# Editing a nanobody against a DUF3310 protein

The target is a DUF3310 domain-containing protein from Komagataeibacter, possibly just one domain of it, and the binder is a 126-residue nanobody. Both chains are numbered sequentially, without an antibody scheme.

Target: MPTDVDFGTYRGEWLEGFDSIHGTPATRGAHYQAGQFQAWDVSRYLSGDMAQAWQYVYRCGRKGSEQDAVTDLRKAVDFIEDWLAHDPEPNQRASTGDIPDEVFFTLDQWRLFALNDIQYADHNGAADTAESAVKTIKREIARREAA

Starting nanobody: QVQLVESGGGLVQAGGSLRLSCAASGRTDSLQSVGWFRQAQGKEREFVATIFFIESHTYYTNSVKGRFTISRDDATNTVYLQMNSLKPEDTAIYYCAAAEKGRGLNPENEAKYDYWGQGTQVTVSS

Here is the predicted structure of the unmutated complex.
């Protein structure tokens, strides 16, 4: 098993590195606080269902109790499944928004991939990518319920 | 710095298969993903497929789903694009591209890729 798998290493390095630069470098920290990113900077470009799913995934666990986090994720799944059930079409605007690098580093790996899958699926009408997002979110629900 | 070298291109009949390779060298431990793009004569370069190294998470453009598979060999820092059921419209120069950790995850956005190979020609005859 390669030591640079690195997928675990990437996760650890991202989380640890981001934590160590939290509130620093002073220039990026100050700039970041002054121009705080909002979820609607991405979700306003998504279709209705996918916008809601995106917001619930983004917000999960940032406020409220552990039960609130699971409820948010179940709502996100419900919206993605509604999108899947209604013959989704490509949404050219969905690629307009992006998470800034400084915010990217604050997010868990599962969340980043779920958010990206939601956005990618909406952009391309890609049912398989939307199903990938659901799988990722359900895995996280199961992890939280087992804790 | 990272260098990317593509190989495996060539001429193949419609319905045939090719496997492209993208060998990465240099500071490859800083990379999060490798993708393939292609450019047909007279057209803009377009996204084909990307693999993120975390969990081998993959994305494909719609026209190649079910026919192309992107994969990574961890031991050799090489990413492959297995292309099956090739069609004449797959004819293009194929480029691999790599993104460093910390770039946004939008696989179609060429600006997120920091390193590019020189390209390898794939020609699919009818």
């Amino acid at each position: 098993m390669p030591t640079d798998v690195d997928f675990g290493t990437y996760r650890g390095e991202w989380l640890e590195g981001f934590d160590s630069i939290h509130g620093t470098p002073a220039t990026r920290g100050a700039h970041y606080q002054a121009g705080q990113f909002q979820a609607w900077d991405v979700s306003r470009y998504l279709s209705g269902d996918m916008a809601q799913a995106w917001q619930y995934v983004y917000r999960c666990g940032r406020k409220g109790s552990e039960q609130d986090a699971v409820t948010d994720l179940r709502k996100a799944v419900d919206f993605i499944e509604d999108w899947l059930a209604h013959d989704p079409e490509p949404n050219q605007r969905a690629s307009t928004g992006d998470i800034p690098d400084e915010v990217f580093f604050t997010l868990d790996q599962w969340r980043l991939f779920a958010l990206n899958d939601i956005q990618y699926a909406d952009h391309n009408g890609a049912a398989d990518t939307a199903e990938s997002a659901v799988k990722t979110i359900k895995r996280e629900i199961a992890r939280r319920e087992a804790a | 710095q990272v260098q990317l070298v593509e190989s495996g291109g060539g001429l193949v009949q419609a319905g045939g298969s090719l496997r492209l390779s993208c060998a990465a060298s240099g500071r490859t431990d800083s990379l999060q993903s490798v993708g393939w793009f292609r450019q047909a004569q007279g057209k803009e370069r377009e996204f084909v497929a990307t693999i993120f190294f975390i969990e081998s998470h993959t994305y494909y453009t719609n026209s190649v789903k079910g026919r192309f598979t992107i994969s990574r060999d961890d031991a050799t820092n090489t990413v492959y694009l297995q292309m099956n059921s090739l069609k004449p419209e797959d004819t293009a120069i194929y480029y691999c591209a790599a993104a460093e950790k910390g770039r946004g995850l939008n696989p179609e956005n060429e600006a997120k890729y920091d390193y590019w190979g020189q390209g390898t020609q794939v020609t699919v005859s009818s």

The nanobody sits on a mostly helical surface. Its CDR2 covers target F113 and D117, CDR3 residue L105 lies among target F104, L112 and F113, and framework and loop residues surround target Y120. Binder E55, K65 and K112 form salt bridges to target R139, D128 and D98.

Every structure and binding effect here is computed, not measured. Each mutant is compared with the template, the best design up to that point.

## P107A/E108K

Both CDR3 residues rest on target Y120, and E108 hydrogen-bonds to target H123 and N124. With these edits, binding is likely to be far poorer, and no reliable pose emerges. Shrinking the proline while reversing its neighbor's charge may undo the grip around Y120.

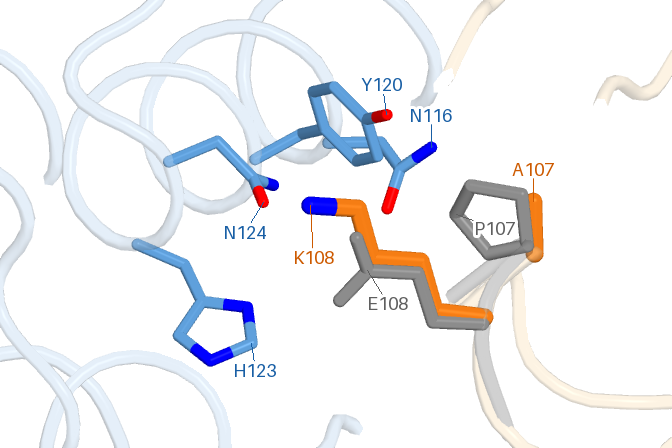
P107A/E108K laid onto the template's pose near target Y120, H123 and N124, with old side chains gray, new ones orange and target residues blue. The close-ups each come from a single predicted structure, whose polar contacts are dashed; the text counts only contacts that most of the models share.

## G102Y/L105Y

Binder G102 only grazes the target, while L105 contacts target F104, L112, F113 and N116. The predicted call is improved binding, and this mutant becomes the template. Y102 leans on target F105, and Y105 keeps the leucine's side-chain partners while hydrogen-bonding to target Q109. Rings plausibly suit this aromatic patch, though either edit could be responsible.

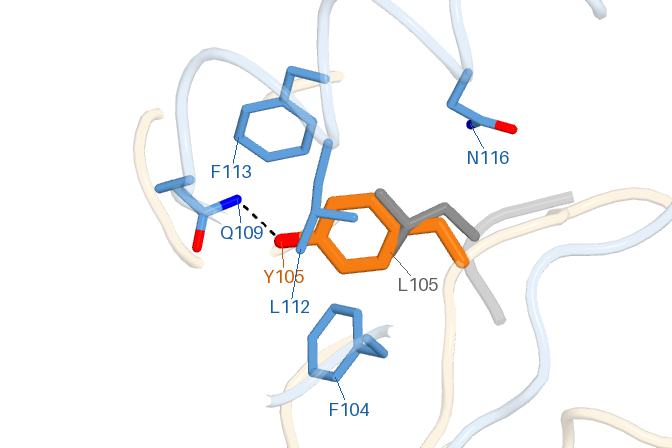
L105Y among target F104, Q109, L112, F113 and N116.

## I54L/R103N

In CDR2, I54 touches target Q109 and F113; in CDR3, R103 pairs with target D101. Modelling finds that the edits help binding, so both carry forward. L54 keeps only Q109, and N103 gives up the salt bridge. Binder Y105, however, now reaches target W54, D98 and I99, so the gain may come indirectly from a resettled CDR3.

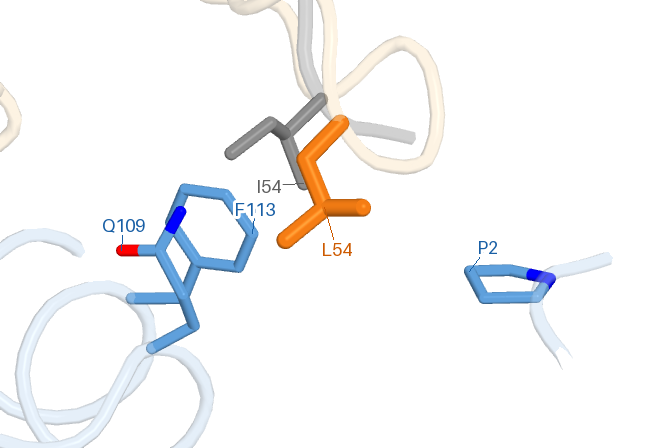
I54L beside target P2, Q109 and F113.

## H57I/Y102M/Y105N

Binder H57 touches target F113 and hydrogen-bonds to D117. Binder Y102 now just brushes target F104, while Y105 lies against target D98, I99, L115 and N116 and hydrogen-bonds to W54 and Q119. Binding is expected to be much poorer, with no dependable pose. Asparagine probably cannot fill the tyrosine's space, and isoleucine cannot supply the histidine's hydrogen bond.

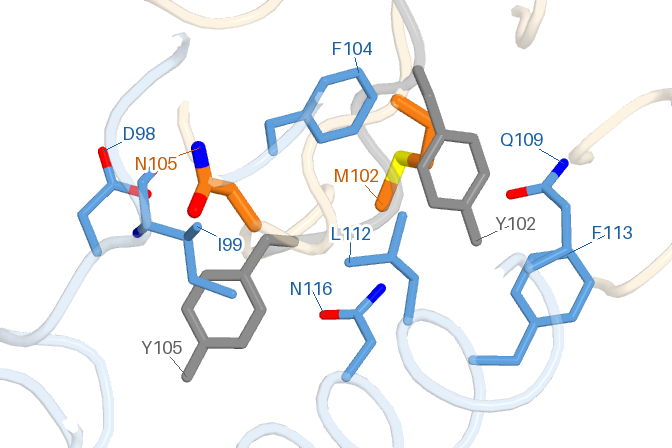
Y105N and Y102M laid onto the template's pose near target D98, I99, F104 and N116.

## L54I/Y105L/E108Q

Binder L54 touches target Q109, Y105 spans target I99 to Q119, and E108 contacts target Y120 and H123. The computed verdict is greatly weakened binding. The pose shifts: I54 regains target F113, but L105 loses the tyrosine's side-chain hydrogen bonds and Q108 loses the bond to H123. Those polar losses may outweigh the recovered packing.

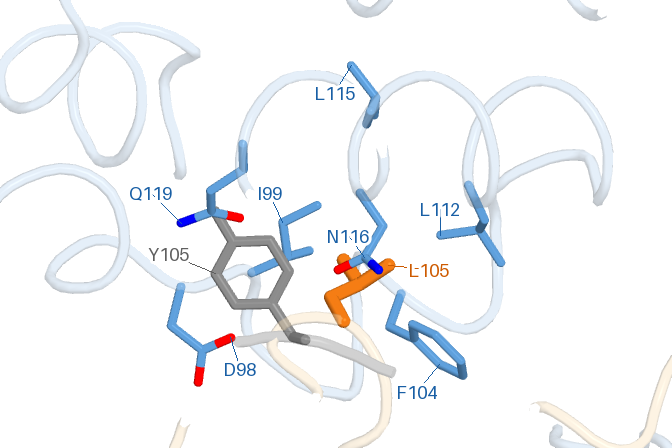
Y105L among target I99, F104, N116 and Q119.

## Y59E/Y102F

Binder Y59 lies across target N116, Y120 and T129 and hydrogen-bonds to D117, whereas Y102 has little contact. In the model, the pair hurts binding badly and leaves the pose uncertain. A likely cause is glutamate placing negative charge beside target D117, though it is not tested alone.

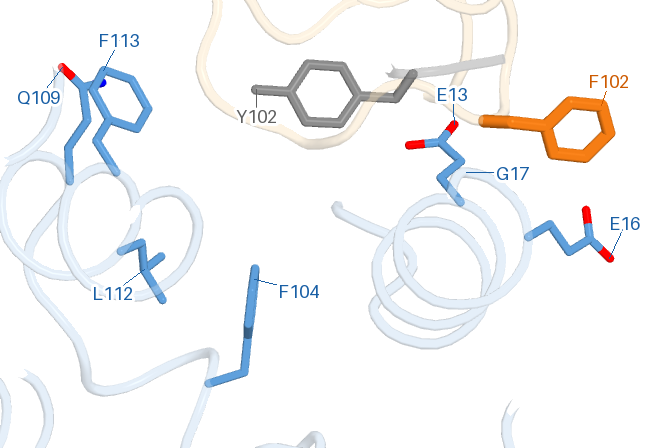
Y102F near target F104, Q109, L112 and F113.

## N103I/Y105N/E108Y

Binder N103 skims target F104, Y105 bonds to target W54 and Q119, and E108 bonds to target H123. If all three change, binding is likely to be far poorer. No convincing pose appears, perhaps because two hydrogen-bonding anchors are altered at once.

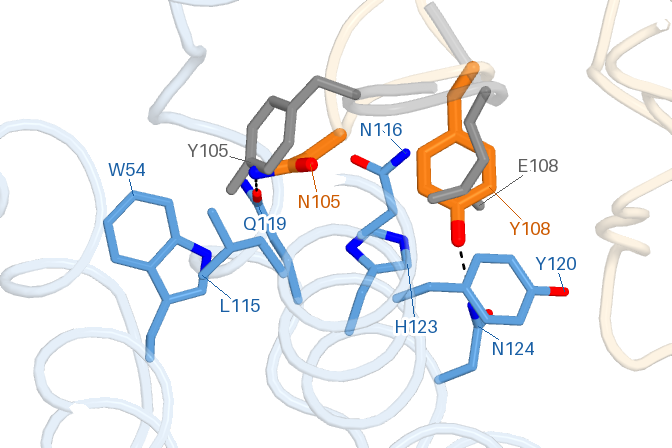
Y105N and E108Y near target W54, Q119, Y120 and H123.

## Y105N/P107L

Beside the well-connected Y105, binder P107 lightly touches target N116 and Y120. The prediction is sharply weakened binding, without a trustworthy pose. Losing the ring's packing and the proline's stiffness could leave CDR3 poorly organized.

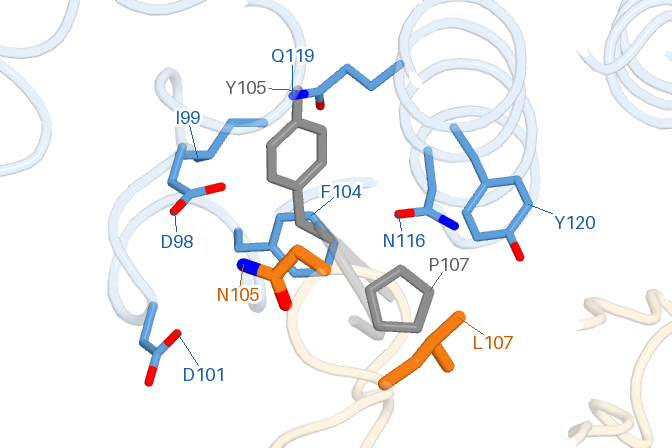
Y105N and P107L near target I99, N116, Q119 and Y120.

## Y102G/Y105L

These edits restore the starting residues, removing one tyrosine that grazes target F104 and another that reaches target W54 and Q119. Computed binding suffers heavily. The pose moves, L105 returns to its original patch, and binder N106 loses hydrogen bonds to target S95 and N116. At least one tyrosine seems to hold the loop in place.

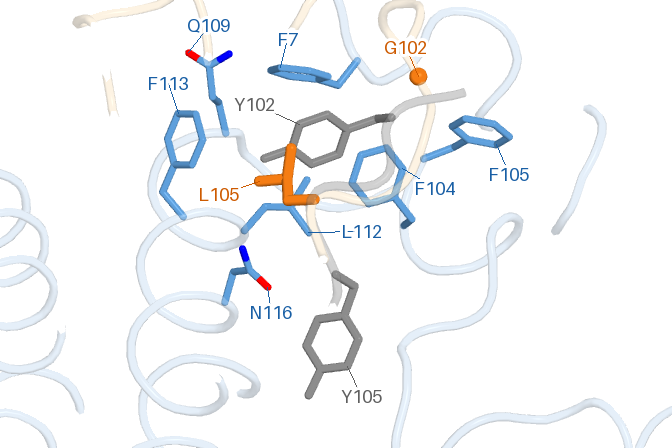
Y102G and Y105L near target F104, F105, L112 and F113.

## K101R/Y105W

Binder K101 brushes target F104 and F105, and Y105 sits against target I99, L115 and Q119. Binding is expected to be much poorer. In a shifted pose, R101 makes little contact, while W105 lies on target S95, N116 and Q119 without the tyrosine's side-chain hydrogen bonds. A larger ring apparently need not fit better.

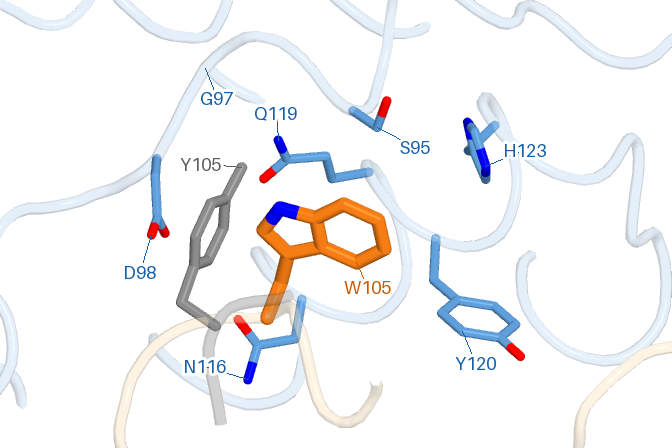
Y105W beside target S95, N116 and Q119.

## E55F/Y105F

Binder E55 rests against target F113 in this template, and Y105 hydrogen-bonds to target W54 and Q119. The predicted call is greatly weakened binding, with no settled pose. The tyrosine's hydroxyl may matter, but so may the charge removed from CDR2.

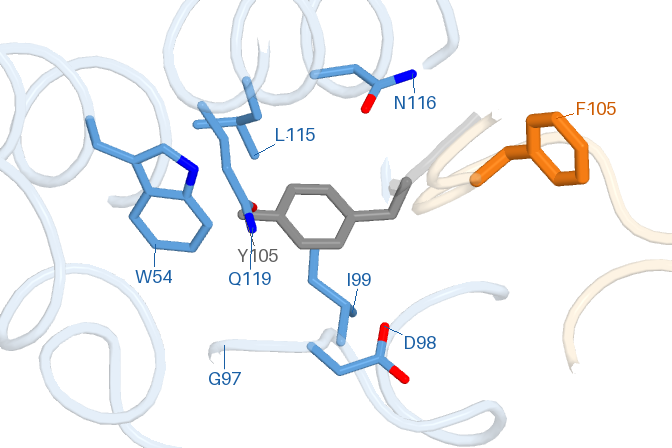
Y105F laid onto the template's pose near target W54, L115 and Q119.

## F52V/K101R/N103F

Binder F52 contacts target F113, while K101 and N103 sit at the edge of target F104. Together the edits help modelled binding, giving a new template with a shifted pose. V52 keeps F113, R101 meets target H22, and F103 nestles among target W14, F18 and F104. Binder Y102 also gains a hydrogen bond to target D101. Burying a ring in that aromatic cluster is an appealing explanation, though no mutant isolates it.

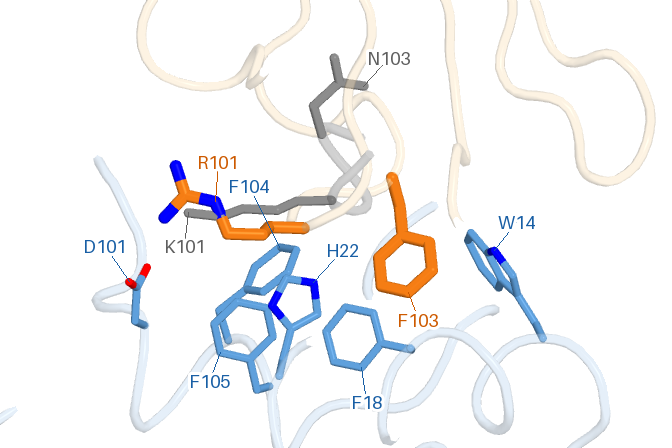
K101R and N103F near target W14, F18, H22 and F104.

## L54I/Y102G/F103R

Binder L54 now touches target W14, Q109 and F113, Y102 bonds to target D101, and F103 occupies the aromatic cluster. With the starting residues restored, binding is likely to be far poorer. The pose changes and R103 recovers its salt bridge to target D101, which seemingly cannot make up for the lost packing.

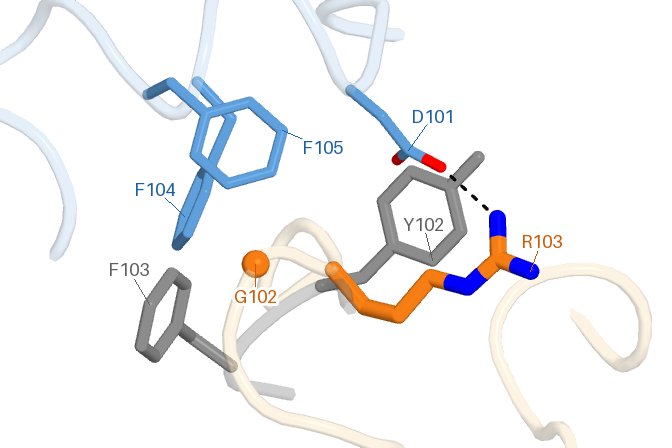
F103R and Y102G near target D101, F104 and F105, with the old binder laid onto the new pose.

## E55W/Y59E/Y102K

Binder E55 pairs with target R139, Y59 hydrogen-bonds to target N116 and D117, and Y102 bonds to target D101. The computed result is severely weakened binding and no reliable pose. All three polar links are disturbed, and glutamate may again be repelled by D117.

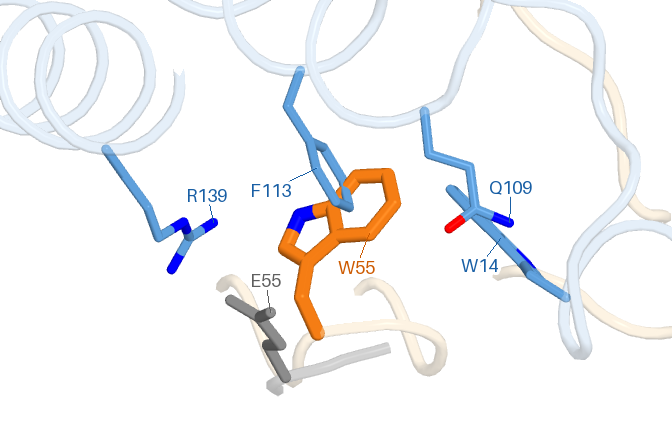
E55W laid onto the template's pose near target W14, F113 and R139.

## E100G

In CDR3, E100 rests on target I21. This single edit is predicted to help binding and is kept. G100 makes no lasting contact, but binder Y102 gains target F105 and binder Y105 gains target L112. Removing a charge from a hydrophobic neighbor, or freeing the backbone, may let the tyrosines settle closer.

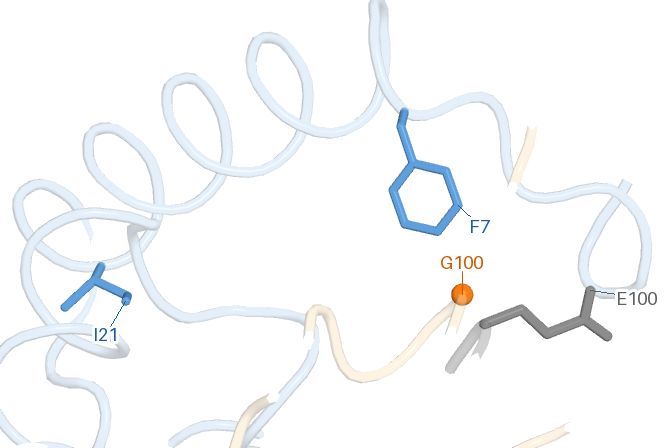
E100G near target F7 and I21.

## What the predictions favor

The best design overall carries F52V/I54L/E100G/K101R/G102Y/R103F/L105Y. It has a confident modelled interface and is predicted to bind far better than the start.

Final nanobody: QVQLVESGGGLVQAGGSLRLSCAASGRTDSLQSVGWFRQAQGKEREFVATIVFLESHTYYTNSVKGRFTISRDDATNTVYLQMNSLKPEDTAIYYCAAAGRYFGYNPENEAKYDYWGQGTQVTVSS

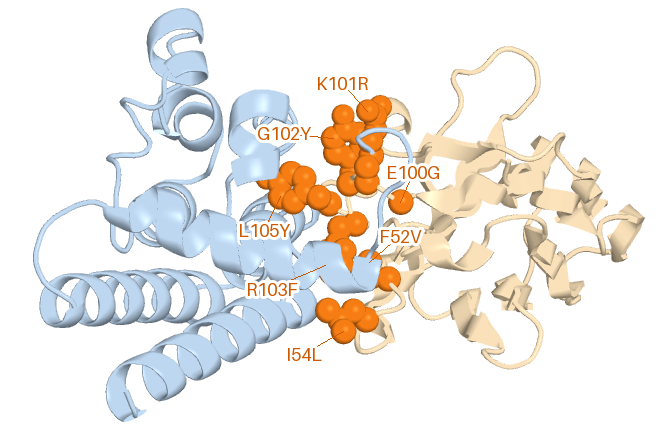
The final complex, with the target pale blue, the binder pale orange and side chains that differ from the start as orange spheres.

The predictions favor an aromatic CDR3 against the target's hydrophobic patch: Y102 on target D101, F104 and F105, F103 on target W14 and F113, and Y105 on target F104, L112 and N116. Glycine suits binder position 100, and aliphatic side chains at 52 and 54 cover target F113.

They also favor keeping binder F47, Y59, P107 and E108 around target Y120, with Y59 hydrogen-bonding to target N116 and D117, and E108 to H123 and N124. The salt bridges from binder E55, K65 and K112 are present at both start and finish.

Avoid replacing binder Y105, putting an acid at 59, or disturbing 55, 107 and 108. Every such mutant is predicted to bind far worse, although each carries other edits that may share the blame.